Side-chain changes in a minibinder against MarR

The target is the multiple antibiotic resistance protein MarR from Bacillota.

Target sequence: MDDNKVSVQIKKTALVFDKISNQLLAPYGLSGSQFKILMVLYHAPMGSVRQIDIETKFAMTNPTVTGLVQKLEKSDLVTRIPHPQDKRSKILLLTDHAVEMKEELLALADALEFQMTKNLTEEECGQLSRLLQKISR

Starting binder sequence: SDDDDADLNDPSSEDAKLAFKAGKKIQNEAKAKGPSIAKTFKQLMAVGEKYKLKKSQVGVLFDAHLEMREKNEDFSDVLPSESAFRAALRAA

The two are predicted to dock like this:
Amino acid sequence: MDDNKVSVQIKKTALVFDKISNQLLAPYGLSGSQFKILMVLYHAPMGSVRQIDIETKFAMTNPTVTGLVQKLEKSDLVTRIPHPQDKRSKILLLTDHAVEMKEELLALADALEFQMTKNLTEEECGQLSRLLQKISR
Amino acid sequence: SDDDDADLNDPSSEDAKLAFKAGKKIQNEAKAKGPSIAKTFKQLMAVGEKYKLKKSQVGVLFDAHLEMREKNEDFSDVLPSESAFRAALRAA
Repeated sequence: MDDNKVSVQIKKTALVFDKISNQLLAPYGLSGSQFKILMVLYHAPMGSVRQIDIETKFAMTNPTVTGLVQKLEKSDLVTRIPHPQDKRSKILLLTDHAVEMKEELLALADALEFQMTKNLTEEECGQLSRLLQKISR
Repeated sequence: SDDDDADLNDPSSEDAKLAFKAGKKIQNEAKAKGPSIAKTFKQLMAVGEKYKLKKSQVGVLFDAHLEMREKNEDFSDVLPSESAFRAALRAA
């Protein structure tokens, strides 16, 4: 496999992302996937996110998301309620404990971004983001 | 300031010395029973801002913190001296 190809470099960078994520999240007992769900919830209006929205956003199966949400419930970070219009649809809510942890967990997201981009200028980050969006369409 | 022309991308000698001292204190407190990674990150970012470190140079301190946690080592095992720190800043 050609290590200089862009596709290979993207894959290697994703592994670096995973390594850094694990370093930052393991002391909190969180997986990267659990953290992704929390970040969606922190950045959306309370009560606006359904479990199916997570499934769609991250291309995850229902059993996979259900398992992640159950772990977040056990950690007292998320709870679920039935959707008022569709009893089979679950709305994901942050607990009071998760709201209390918001600033700290958002700082971990900032630390991850910092570690990934610390050798790039702000201009380079913007260019890279645009190029990656072109590739991922 | 007197240091404006020495190296536009590097901190002054005094700023580097003070950043090392502040970083060492933060890291030693974190090792003992100190703040979380999130709090340590915020503290090290504040050190960088105060002593005019660029992002990659703050990374030297945060990389050291992550290494301390992963290997369960003291700060002096990862960055043993101000001289080692200055060398790492120049490479950053």

Every structure and binding outcome here is a computed prediction, with no experimental measurement behind it.

Q: In the model, do the binder changes p.Phe41Glu and p.Lys55Trp together tighten or loosen the complex?

A: They loosen the modelled complex greatly. In the starting binder, Phe41 on helix 2 rests against target Asp110, Ala111 and Phe114, while Lys55 on helix 3 meets target Phe114 and Lys118. The variant cannot be placed reliably. Glutamate near Asp110 may be repelled, but this pair alone cannot assign blame.

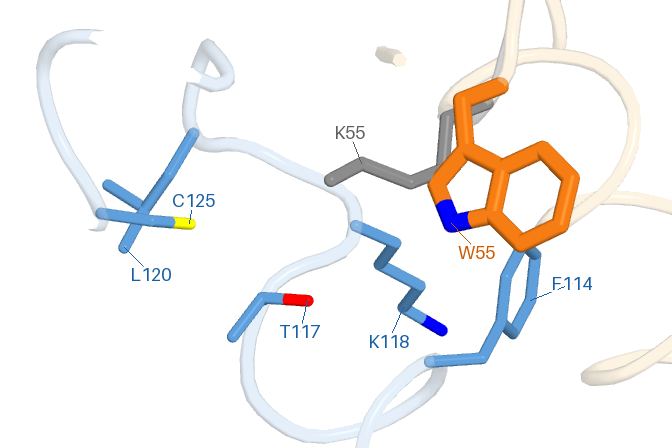
The p.Lys55Trp change, overlaid on the earlier pose near target Phe114 and Lys118, with the old side chain gray, the new one orange and target residues blue. The close-ups each come from a single predicted structure, whose polar contacts are dashed; the text goes by what most predictions agree on, which may be fewer bonds.

Q: Is p.Lys55Trp alone a predicted gain-of-affinity substitution?

A: No, it reduces predicted affinity. Besides packing, binder Lys55 hydrogen-bonds to the backbone of target Thr117 and Leu120. Tryptophan yields no dependable pose and may be too bulky. The loss is milder than the pair's, suggesting that p.Phe41Glu adds harm of its own.

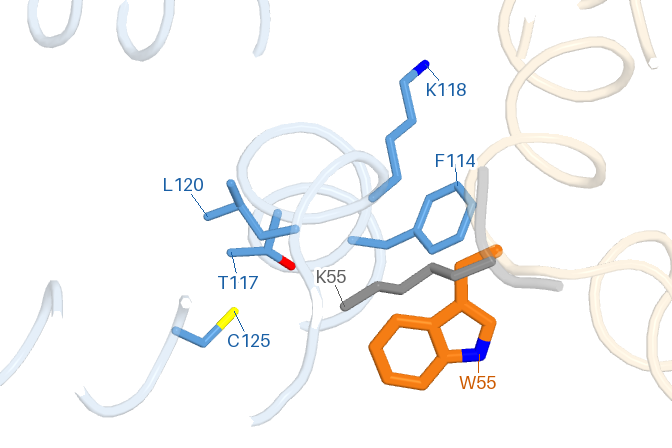
The p.Lys55Trp change beside target Phe114, Thr117, Lys118 and Leu120.

Q: Statement: p.Ser36Met would impair recognition of the target. True?

A: Not true; predicted recognition stays about steady, and the change is not kept. Ser36, in a binder loop, hydrogen-bonds to target Tyr28 and Glu104, whereas methionine only grazes Tyr28. Those bonds appear dispensable.

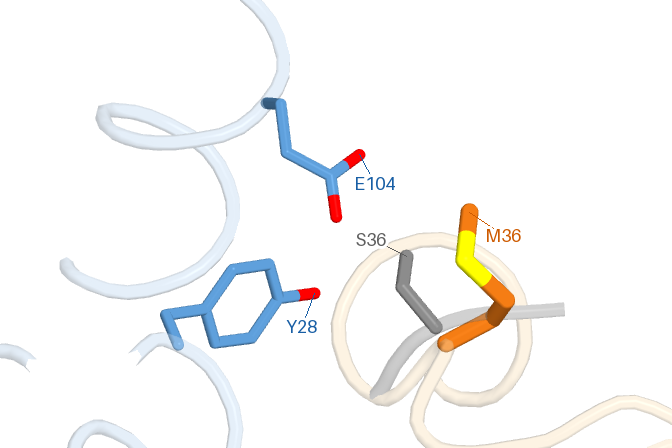
The p.Ser36Met change beside target Tyr28 and Glu104.

Q: Does p.Ala38Asn tighten or loosen the modelled complex?

A: It loosens the modelled complex sharply. Ala38, on binder helix 2, sits against target Glu104, and with asparagine the binding position becomes uncertain. A space suited to a methyl group may not accommodate a larger, polar amide.

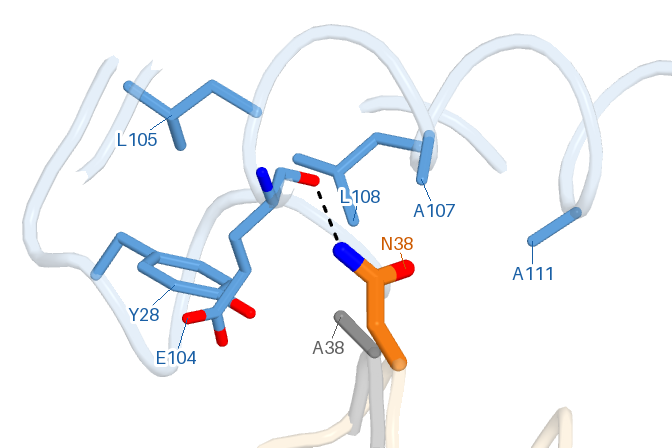
The p.Ala38Asn change beside target Tyr28, Glu104 and Leu108.

Q: Do p.Ser56Gln and p.Phe62His together bring a predicted gain of affinity?

A: No, predicted affinity falls. On binder helix 3, Ser56 shares a backbone-to-backbone hydrogen bond with target Lys118, and Phe62 nestles among target Leu24, Ala111, Phe114 and Gln115. No trustworthy pose emerges afterward. Histidine may be too polar for that largely hydrophobic patch, though neither change is tested alone.

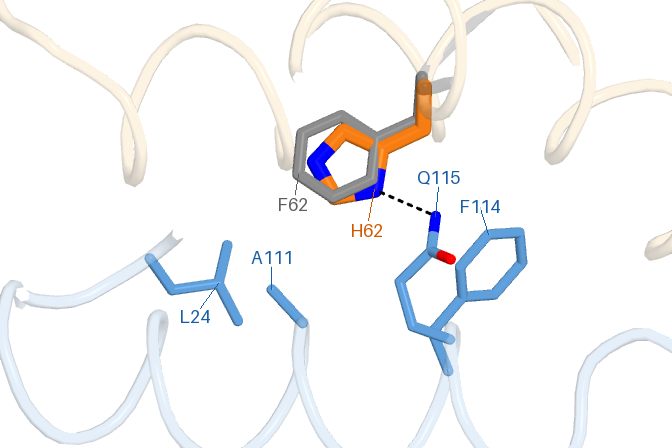
The p.Phe62His change beside target Leu24, Ala111, Phe114 and Gln115.

Q: Statement: p.Gly59Glu with p.Asp63Tyr would impair recognition. True?

A: True, predicted recognition is severely impaired. On binder helix 3, Gly59 lightly brushes target Phe114 and Lys118, while Asp63 hydrogen-bonds to target Gln115 and forms a salt bridge with Lys118. The variant's placement is unresolved. Tyrosine cannot supply that charge pair, and glutamate may crowd the space glycine leaves; either could contribute.

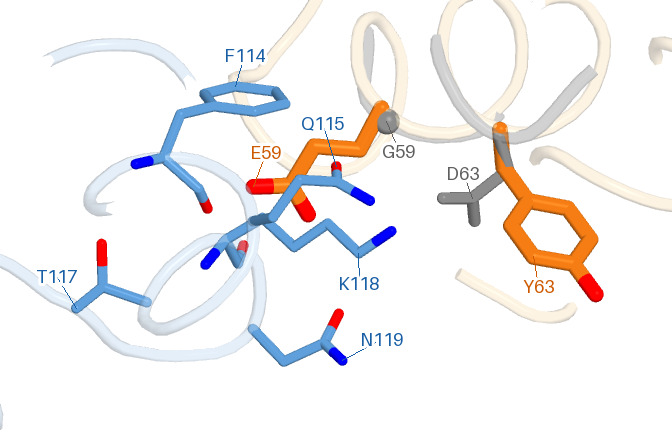
The p.Gly59Glu and p.Asp63Tyr changes, overlaid on the earlier pose near target Phe114, Gln115 and Lys118.

Q: In the model, does p.Ala38Leu tighten or loosen the complex?

A: It loosens the modelled complex. Binder Ala38's contact with target Glu104 gives way to an uncertain pose. Leucine is nonpolar and still loses, though less than asparagine, so size probably matters as well as polarity.

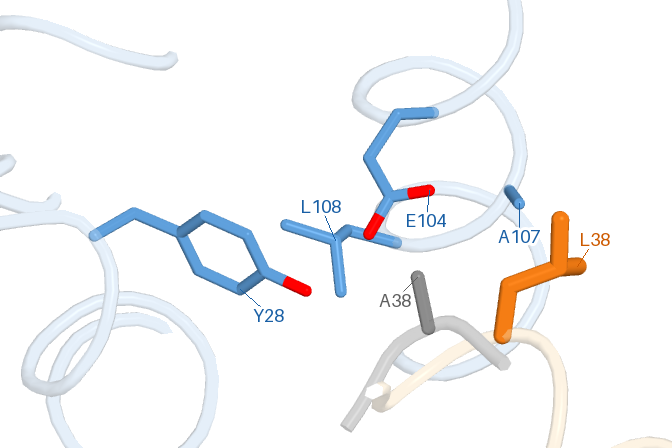
The p.Ala38Leu change beside target Glu104, Ala107 and Leu108.

Q: Is p.Lys55Gln a predicted gain-of-affinity substitution?

A: No, predicted affinity is essentially unchanged, and lysine stays. Binder Gln55 still lies against target Phe114 and Lys118 but lacks the hydrogen bonds to the Thr117 and Leu120 backbone. Neither those bonds nor the positive charge seems essential.

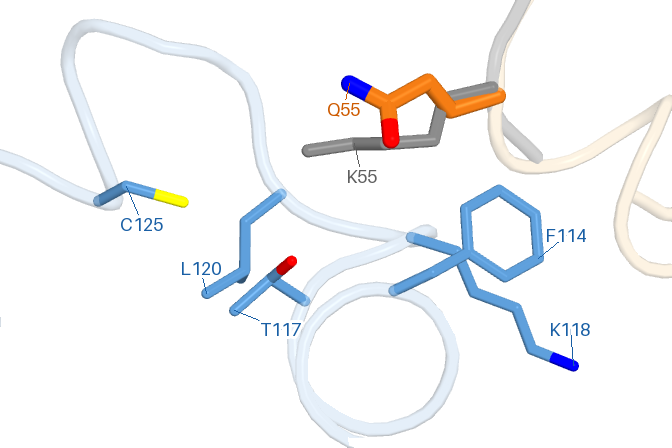
The p.Lys55Gln change beside target Phe114, Thr117, Lys118 and Leu120.

Q: Statement: p.Ile37Lys would impair recognition. True?

A: True, predicted recognition suffers greatly. Ile37, on binder helix 2, fits against target Leu24, Pro27 and Leu108, while the lysine variant finds no convincing arrangement. Burying a charge among these nonpolar side chains is probably costly.

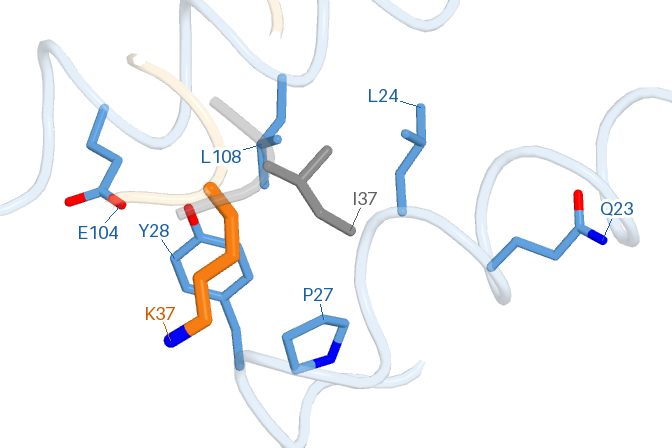
The p.Ile37Lys change beside target Leu24, Pro27 and Leu108.

Q: Does p.Ala38Met tighten or loosen the computed complex?

A: It loosens the computed complex. Where binder Ala38 touches target Glu104, methionine gives no reliable fit. Even a flexible, unbranched replacement loses, strengthening the inference that room is scarce here.

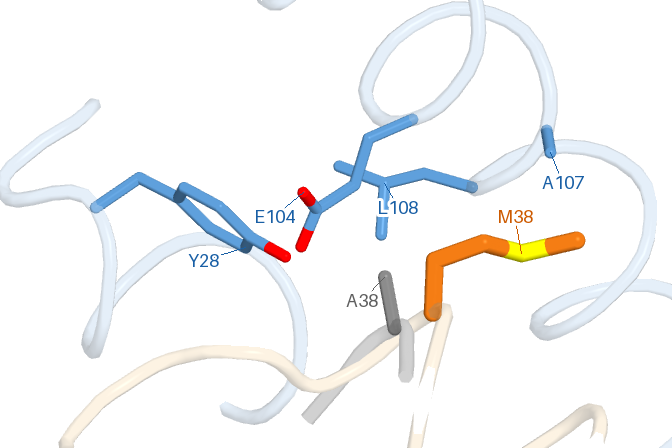
The p.Ala38Met change beside target Glu104, Ala107 and Leu108.

Q: Is p.Lys55Leu a predicted gain-of-affinity substitution?

A: No, it lowers predicted affinity, and the starting design remains the running best. Binder Leu55 keeps the packing against target Phe114 and Lys118 and loses the hydrogen bonds, just as glutamine does, so contacts do not explain the difference. The site may prefer a flexible chain with a polar tip.

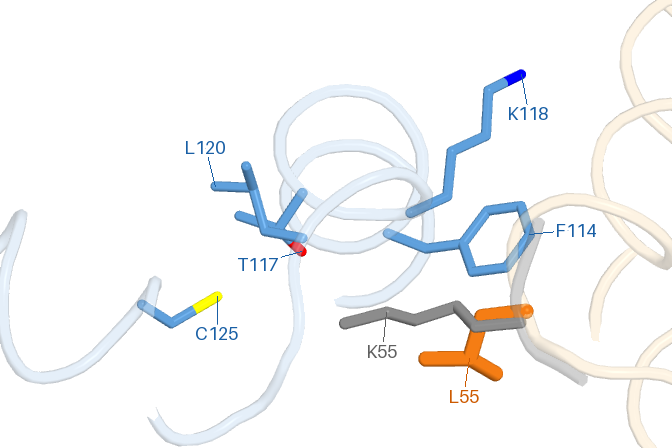
The p.Lys55Leu change beside target Phe114, Thr117, Lys118 and Leu120.

Q: Statement: p.Pro35Thr would impair recognition. True?

A: Not true; predicted recognition improves greatly, and this variant becomes the running best. Neither residue at this binder loop position makes a lasting target contact, so direct contacts offer no explanation. Replacing rigid proline may let the adjacent start of helix 2 settle more favorably.

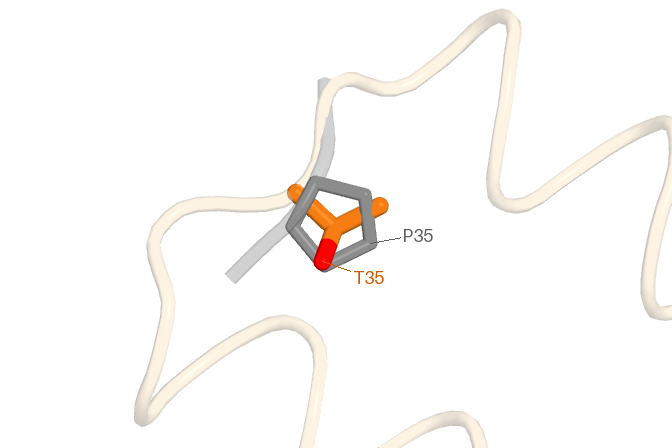
The p.Pro35Thr change, with no target residue near enough to draw.

Q: Added to the running best, do p.Met45Phe and p.Lys55Val tighten or loosen the modelled complex?

A: They loosen the modelled complex drastically. Binder Met45, on helix 2, and Lys55 both lean on target Phe114, and their replacements leave the pose in doubt. A rigid ring and a short, branched chain may fit around Phe114 poorly, but their effects cannot be separated.

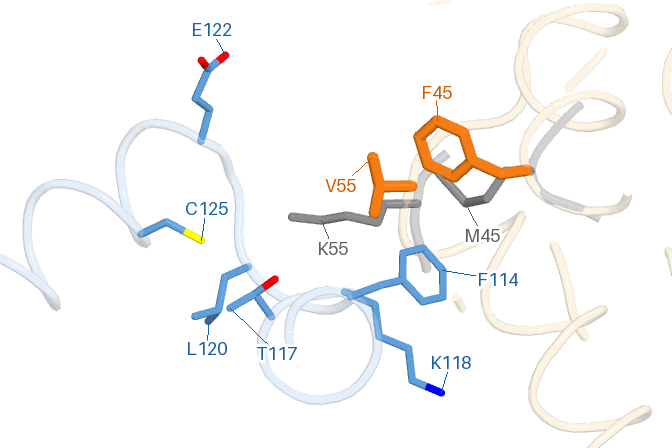
The p.Met45Phe and p.Lys55Val changes beside target Phe114, Thr117 and Lys118.

Q: Do p.Ala38Glu and p.Glu70Val together bring a predicted gain of affinity?

A: No, predicted affinity drops steeply. In the running best, binder Ala38 makes a backbone hydrogen bond to target Tyr28 and touches Glu104 and Leu108, while binder Glu70, on helix 3, hydrogen-bonds to target Gln23. The variant has no credible placement. Crowding and repulsion near Glu104 are plausible, though losing the Gln23 bond may also count.

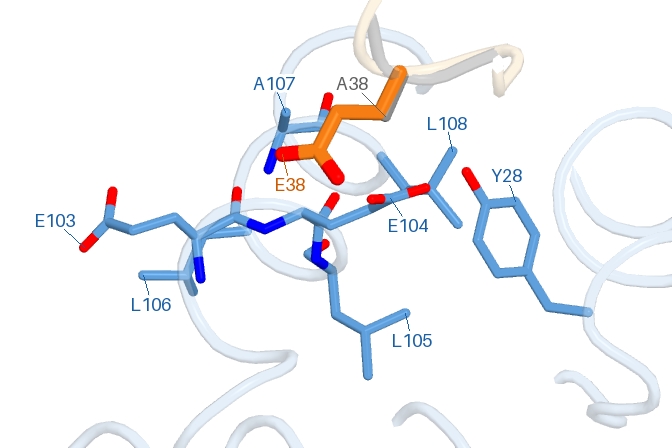
The p.Ala38Glu change, overlaid on the earlier pose near target Tyr28, Glu104 and Leu108.

Q: Statement: p.Glu73Leu would impair recognition. True?

A: Not true; predicted recognition improves, and the change joins p.Pro35Thr in the running best. Neither glutamate nor leucine in this binder loop touches the target consistently. Any benefit is presumably indirect, perhaps through loop shape or reduced negative charge.

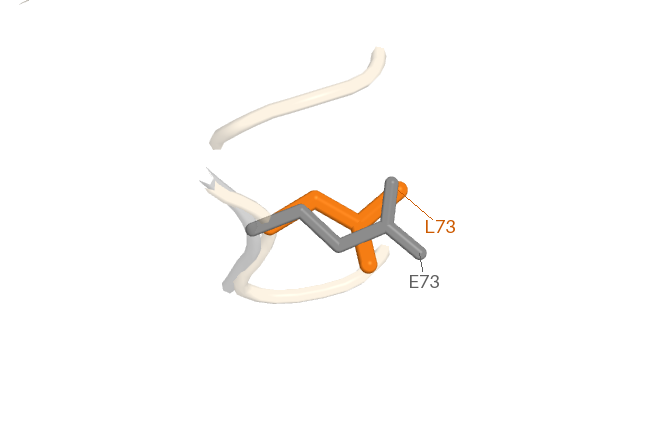
The p.Glu73Leu change, with no target residue within drawing range.

Q: In the model, do p.Lys17Ser and p.Gln27Leu tighten or loosen the complex?

A: They tighten the modelled complex, and both enter the running best. These positions on binder helix 1 have no persistent target contact before or after, and elsewhere binder Ala38 loses its packing against target Leu108. The contacts do not account for the gain, and neither change can take sole credit.

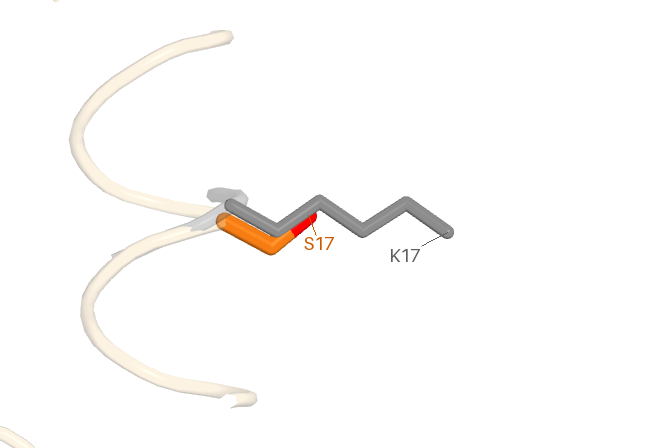
The p.Lys17Ser change, with no target residue close enough to show.

Q: Do p.Ile37Leu and p.Lys42Tyr together bring a predicted gain of affinity?

A: No, they greatly reduce predicted affinity, and neither is kept. Binder Leu37 retains target Leu24 and Leu108 but loses Pro27. On binder helix 2, Tyr42 still meets target Ala107 but trades lysine's salt bridge with Glu103 for a hydrogen bond to Asp110. Binder Ala38 also loses its backbone bond to target Tyr28. Altered branching, the lost charge pair or both may be responsible.

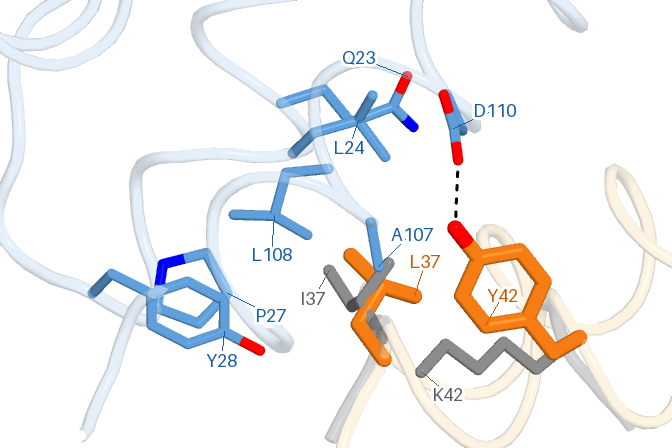
The p.Ile37Leu and p.Lys42Tyr changes beside target Leu24, Pro27, Ala107, Leu108 and Asp110.

The best design overall carries p.Lys17Ser, p.Gln27Leu, p.Pro35Thr and p.Glu73Leu. It is predicted to bind far better than the start, with a confidently modelled interface.

Final binder sequence: SDDDDADLNDPSSEDASLAFKAGKKILNEAKAKGTSIAKTFKQLMAVGEKYKLKKSQVGVLFDAHLEMREKNLDFSDVLPSESAFRAALRAA

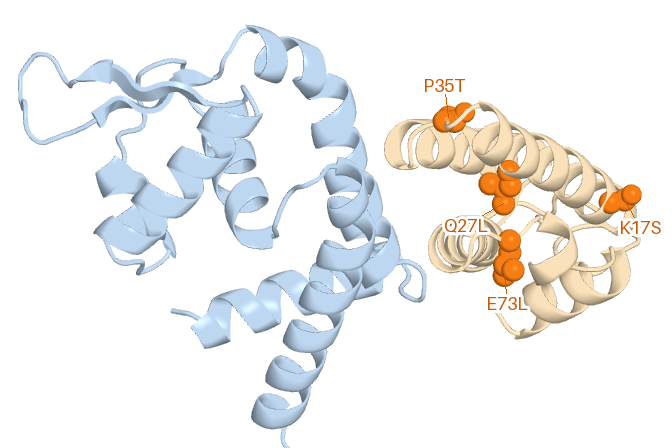
The whole final complex, with the target pale blue, the binder pale orange and side chains that differ from the start as orange spheres.

The predictions favor a hydrophobic core on binder helices 2 and 3: Ile37 against target Leu24, Pro27 and Leu108, and binder Phe41, Met45, Val58 and Phe62 around target Phe114, with binder Leu66 against target Gln23 and Leu24. Salt bridges flank it, from binder Lys42 to target Glu103 and from binder Asp63 to target Lys118. Of these binder positions, only 37 is tested alone; the rest are supported by paired changes or by structure only.

The predictions also favor a small alanine at binder position 38 and a flexible, polar-tipped lysine or glutamine at 55, while position 36 tolerates losing its hydrogen bonds. They disfavor charge in the hydrophobic core, larger residues at 38 and hydrophobic replacements at 55. All the predicted gains come from keeping the contact residues and changing positions without steady target contact, above all threonine for proline at binder position 35.